User: The target is a DUF2577 domain-containing protein: MSLIDLIKTVAVKAVEATNPVNVLFGTVVSESPLAIQIHQRLKLTEEFLVVTEQAEQANLKGGDKVILLRVQGGQQFVVLDKVVK

The starting nanobody, numbered sequentially along its chain, is: QVKLEESGGGLVQAGGSLRLSCAASERSLSTSLMAWFRQAPGAEREFVAVITWRKGSPYYADSVKGRFTISRDNAKVTVYLQMNNLKREDTAVYFCAVGRLPFYSEDPSEVEYWGQGTQVTVSS

Folding the sequences together gives this model.
């Protein structure tokens, strides 16, 4: 591994530590209160979810797949819509 | 140094009720997810309930839904578990737990801080 490769790796990890905006997929695991599983062991509670009008009107049910945007910093997640396939 | 102190455990007859309390030593935990887990003899720790700090939104394991109620008092940095209609299978050591934001996990390995535990014994 060259010095330049090491510098690039450290720079990428430094950016990733800021929790930049990213697209995530999740599965609804509770309807009321809403909870969305984003990882095998990790579930987002409703306090961290910002539900769009479109996603609210989709009447999300357990097992539904959703697309999420992680807000910079990783403390808020926008539920954009239900994913149908 | 973070300390979680549970209280309110004891011996109770089936069908009875108990209220558990857990006080956190650090004011900073008033903005944390607070949860209860339990461990029966010879079993692994299992998730019971979790509550959010801002809206107080509760999430429960299926085995306790409708019988247990989790609540919190953010001013006292204290979480409560009201247990009604207790059954013999509810006999366990109950542990207060704090998880990291912005998510919770039912996996004990994801818990950040544990309390000492309080024994709940349900007799027939």
């Amino acid at each position: 591994m060259s010095l330049i490769d090491l510098i690039k790796t450290v720079a990428v990890k430094a950016v990733e530590a800021t929790n930049p905006v990213n697209v995530l997929f999740g599965t609804v695991v509770s309807e009321s209160p809403l909870a969305i599983q984003i990882h095998q062991r990790l579930k987002l509670t409703e306090e961290f979810l910002v539900v769009t009008e479109q996603a609210e009107q989709a009447n999300l049910k357990g097992g539904d797949k959703v697309i999420l945007l992680r807000v910079q910093g990783g403390q808020q997640f926008v539920v954009l819509d239900k994913v149908v396939k | 140094q973070v300390k979680l102190e549970e209280s309110g455990g004891g011996l109770v007859q089936a069908g009875g009720s108990l209220r558990l309390s857990c006080a956190a030593s650090e004011r900073s935990l008033s903005t944390s997810l607070m949860a209860w887990f339990r461990q029966a003899p010879g079993a692994e720790r299992e998730f019971v309930a979790v509550i959010t700090w801002r809206k107080g939104s509760p999430y429960y394991a299926d085995s306790v839904k409708g019988r247990f109620t989790i609540s919190r008092d953010n001013a006292k940095v204290t979480v409560y578990l009201q247990m009604n209609n207790l059954k013999r299978e509810d006999t366990a050591v109950y542990f207060c737990a704090v998880g990291r934001l912005p998510f919770y996990s039912e996996d004990p390995s994801e818990v950040e801080y544990w309390g000492q535990g309080t024994q709940v014994t349900v007799s027939s």

All structures and outcomes here are computed predictions, not measurements.

In the first round, what does L101V in the binder's CDR3 do?

Advisor: L101V ranks worse than the starting design. L101 rests against the target's F48, whereas the valine variant cannot be placed reliably. Valine is shorter and branches nearer the backbone, so its shape may suit that aromatic ring less well. The leucine stays.

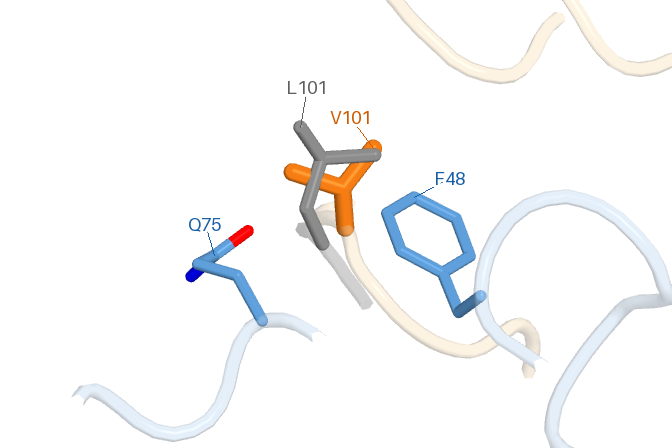
L101V beside target F48 and Q75, with the old side chain in gray, the new one in orange and target residues in blue. The close-ups each come from a single predicted structure, whose polar contacts are dashed; the text counts only contacts that most of the models share.

User: What about G56E, in CDR2?

Advisor: G56E is expected to hurt a great deal, and is dropped. The glycine only grazes the target's E47, and no dependable binding mode emerges with glutamate. A plausible cause is repulsion between the added negative charge and the target's E46 and E47.

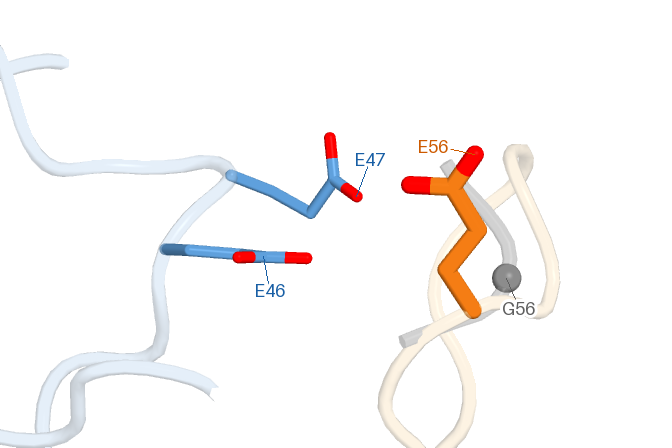
G56E with target residues E46 and E47.

User: How do Y59I in CDR2 and F103W in CDR3 fare together?

Advisor: The pair scores far below the start. Y59 lies across target S30, P33, L34, A35 and T45, and hydrogen bonds to the backbone of L34 and E46. The binder's F103 sits against target L42, K43 and L44. The variant's placement is uncertain. Isoleucine lacks tyrosine's ring and hydroxyl, while tryptophan may crowd the target's strand, so either could be responsible.

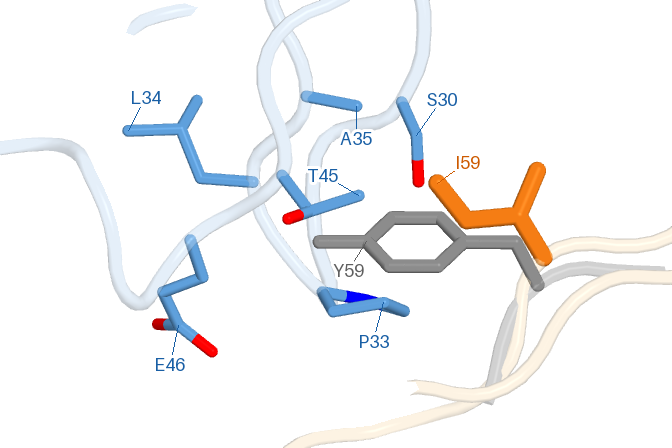
Y59I among target residues S30, P33, L34, A35, T45 and E46.

User: And G56F with P58D, both in CDR2?

Advisor: These are predicted to destabilize the complex, so the starting design stands. G56 and P58 only brush target E47 and P33, respectively, and the new contacts cannot be assigned with confidence. Glycine and proline both influence how a backbone turns, so replacing them might reshape the loop.

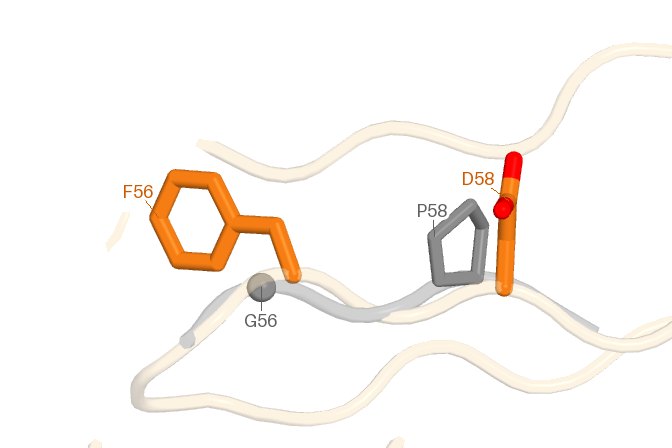
G56F and P58D, with no target residue near enough to be drawn.

User: What happens with F103Y alone?

Advisor: It ranks worse than the start and is set aside. The swap adds just a hydroxyl to the ring that meets target L42, K43 and L44, yet the binder no longer has a clear position. There may be little room there for a longer, more polar side chain.

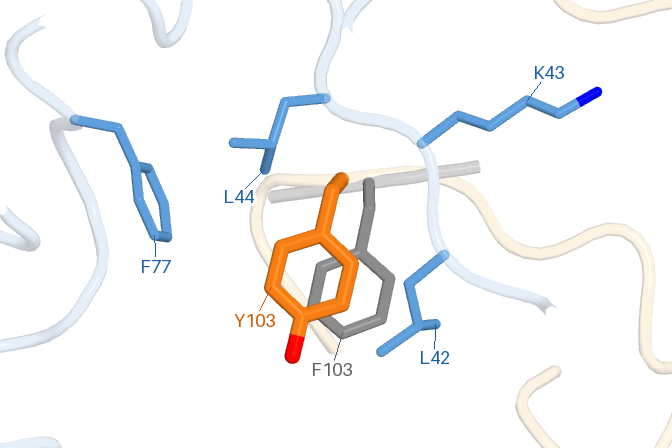
F103Y with target residues L42, K43, L44 and F77.

User: The next round pairs R54H and S57K in CDR2. What is the outcome?

Advisor: Together they score far below the starting design. R54 uses its backbone to hydrogen bond with target E47, while S57 nestles against target P33 and hydrogen bonds to E46. The variant gives no trustworthy arrangement. Lysine's charge looks suited to this acidic patch, but it may be too long for the serine's niche. Its effect cannot be separated from that of R54H.

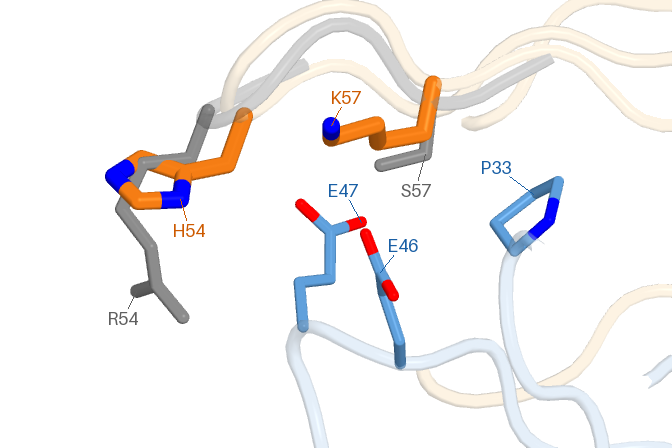
S57K and R54H near target P33, E46 and E47.

User: What about L101P with F103A in CDR3?

Advisor: This pair ranks better and becomes the best design so far. P101 keeps the contact with target F48, and A103 still meets target L42, K43 and L44. The binder's P102 gains a backbone-to-backbone hydrogen bond with target T45, and its E110 now rests against target R41, although R54 loses its backbone bond to target E47.

A stiffer loop with a smaller side chain may lie more closely along the target's strand, but neither swap can be credited alone.

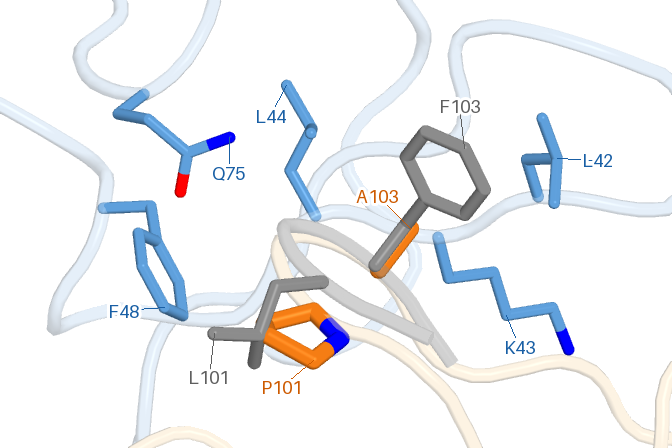
F103A and L101P with target L42, K43, L44, F48 and Q75.

User: Building on that design, what do S57D in CDR2 and D107S in CDR3 do?

Advisor: They are expected to hurt badly, and neither is kept. Beforehand, S57 hydrogen bonds to target E46 and D107 forms a salt bridge with target R41. Afterwards, the binding mode is unresolved. Chemistry suggests a cost at both sites, since aspartate puts an acid beside E46 and serine removes a charge partner for R41.

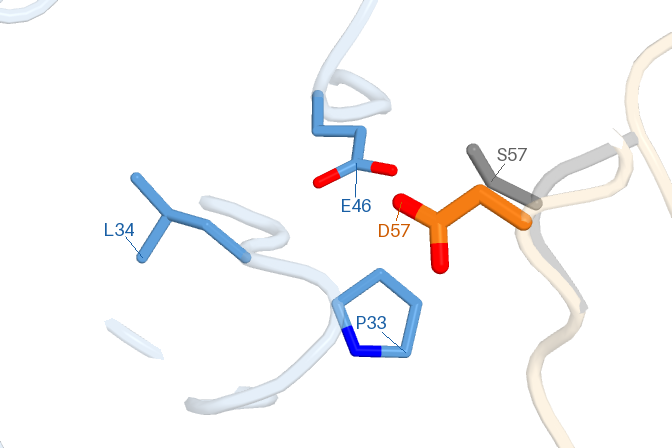
S57D laid onto the earlier design's pose, with target P33, L34 and E46.

User: How about T52P in CDR2 with E106F in CDR3?

Advisor: That variant ranks far worse than the best design so far. T52 touches target T45 and hydrogen bonds to E47, while the binder's E106 makes a salt bridge with target K43. The new complex is too uncertain to read, but proline has no hydrogen bond donor and phenylalanine has no charge, so both polar links are probably lost.

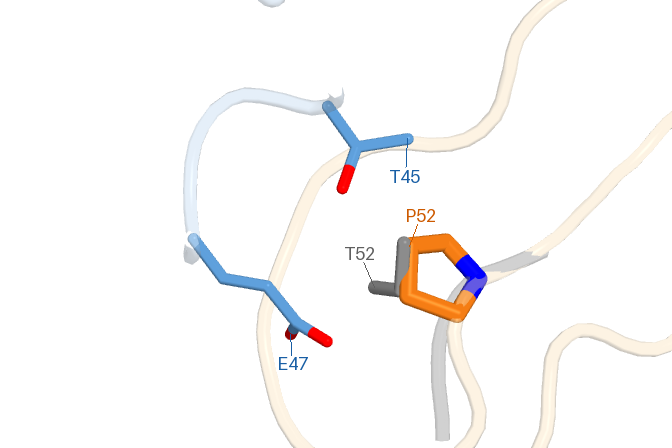
T52P overlaid on the earlier design's pose, with target T45 and E47.

User: What does G56Q do in CDR2?

Advisor: G56Q is predicted to stabilize the complex, and it carries forward with L101P and F103A. The glycine has no consistent target contact in this background, and glutamine just reaches target E47. Nearby, the binder's R54 regains its backbone hydrogen bond to that glutamate, so the benefit may come through the loop's shape. The contrast with G56E suggests that a neutral amide suits this spot better than an acid, though the two backgrounds differ.

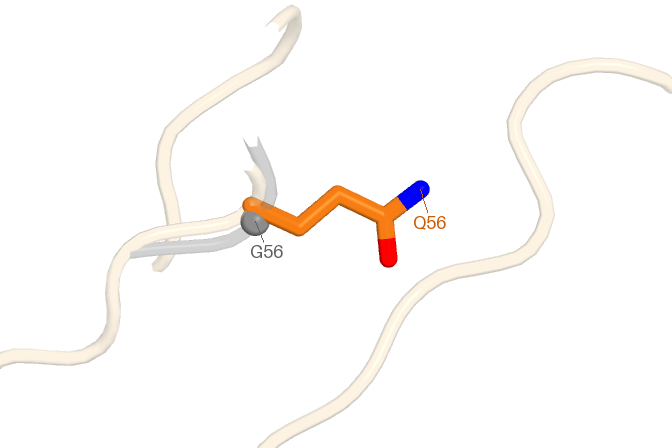
G56Q, with no target residue close enough to be shown.

User: And P101L together with D107E in CDR3?

Advisor: The combination scores far below the best design so far. P101 leans on target F48 and D107 pairs with target R41, but their replacements cannot be located with confidence. Leucine may fit less well now that binder position 103 is alanine, or glutamate's extra length may upset the salt bridge despite keeping the charge.

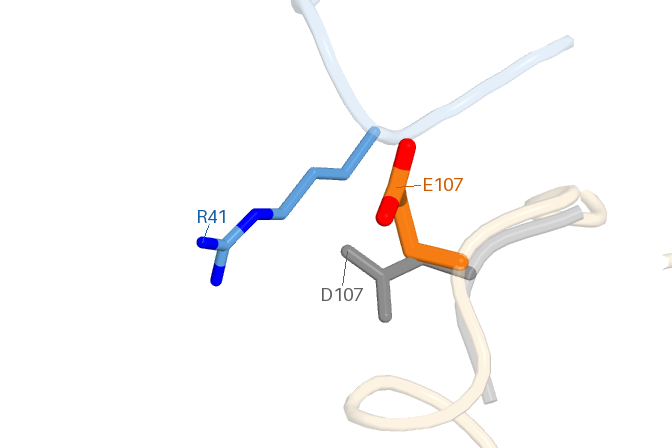
D107E beside target R41.

User: What about L33N in the binder's CDR1?

Advisor: It ranks far worse, so the leucine stays. L33 makes only glancing contact with target T45, and asparagine makes no lasting contact with the target. The binder's R54 also loses its backbone bond to target E47. These small changes do not fully explain so large a drop, though the leucine may support the neighboring loops.

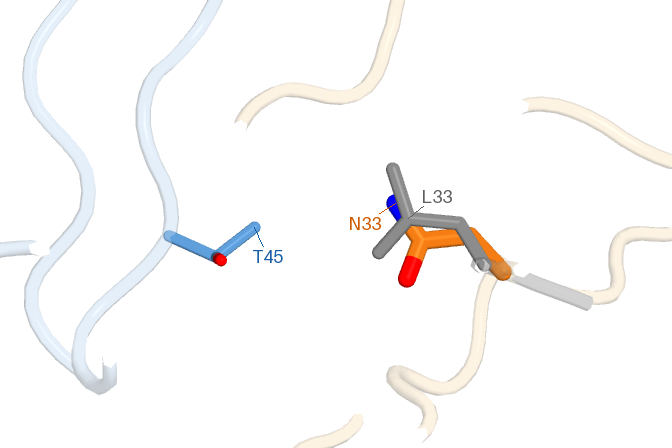
L33N with target T45.

User: How does L33S do alongside R54P in CDR2?

Advisor: These swaps are predicted to destabilize the complex severely and are discarded. With no reliable placement, the fate of L33's light touch on target T45 and R54's bond to target E47 is unknown. Proline removes the backbone NH and restricts the loop, while serine, like asparagine, replaces a hydrophobic side chain with a polar one. Either could matter.

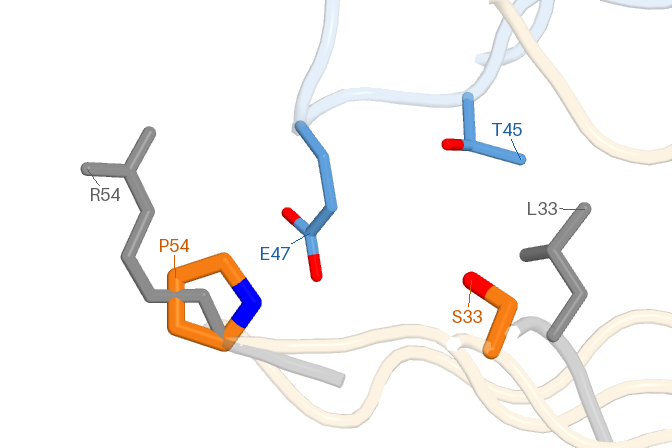
R54P and L33S with target T45 and E47.

User: What is the effect of P58F in CDR2?

Advisor: P58F scores far below the best design so far. Proline and phenylalanine both merely skim target P33, but the backbone bond from binder R54 to target E47 disappears. Proline may therefore serve mainly to hold CDR2 in shape.

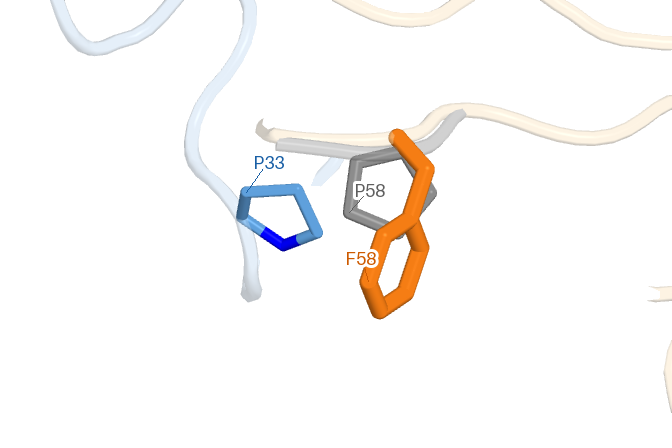
P58F next to target P33.

User: And W53E in CDR2 with G99Q in CDR3?

Advisor: They are expected to help, and both join the best design so far. W53 only grazes target E47 by this stage, and E53 places a like charge near it, which is normally unfavorable. Neither glycine nor glutamine at binder position 99 has a steady target contact. The contacts do not explain the gain, and it could come from either swap or both.

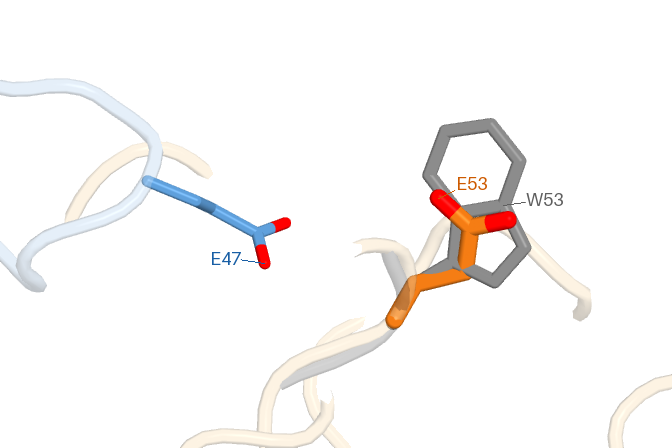
W53E near target E47.

User: What do R54N in CDR2 and S109T in CDR3 do to that design?

Advisor: With them it ranks far worse, so neither is adopted. R54 now lies against target E47, hydrogen bonding to it through its own backbone and also bonding to E47's backbone. The binder's S109 scarcely reaches target R41. The variant has no well-defined position on the target. Losing arginine's reach and positive charge is a plausible cause, although S109T may contribute.

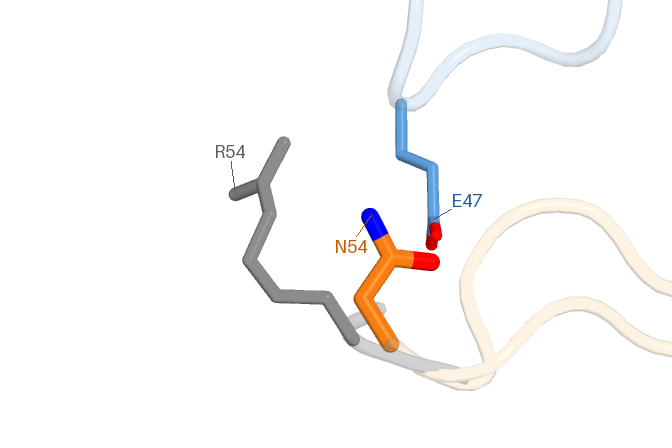
R54N superimposed on the earlier design's pose, with target E47.

User: Which design is best overall?

Advisor: The best carries W53E, G56Q, G99Q, L101P and F103A. It ranks far better than the start, and its interface is predicted with confidence.

Its sequence is: QVKLEESGGGLVQAGGSLRLSCAASERSLSTSLMAWFRQAPGAEREFVAVITERKQSPYYADSVKGRFTISRDNAKVTVYLQMNNLKREDTAVYFCAVQRPPAYSEDPSEVEYWGQGTQVTVSS

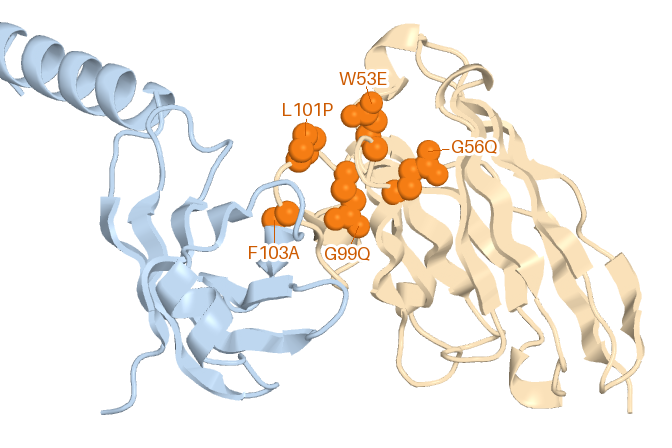
The whole final complex, with the target in pale blue, the binder in pale orange and side chains that differ from the start as orange spheres.

User: What does this target want from a binder?

Advisor: The predictions favor a CDR3 that runs along the target's strand, with backbone hydrogen bonds from P102 and Y104 to target T45 and K43. The compact, nonpolar combination of P101, P102 and A103 covers target L42, L44, F48 and F77. Beyond it, acidic side chains meet the target's positive charges: E106 pairs with K43, E110 pairs with R41, and D107 rests against that same arginine.

In CDR2, they favor T52, R54, K55 and a small, hydrogen-bonding S57 around target E46 and E47, with Y59 supplying a broad ring and a hydroxyl. Neutral glutamine is preferred at binder position 56. The binder's L33 and P58 appear worth keeping despite their slight contacts.

The single swaps to avoid are L101V, F103Y, G56E, L33N and P58F. Putting proline at binder position 52 or 54, charging position 57, replacing Y59 or removing the CDR3 acids also looks unfavorable, though that evidence comes only from paired swaps.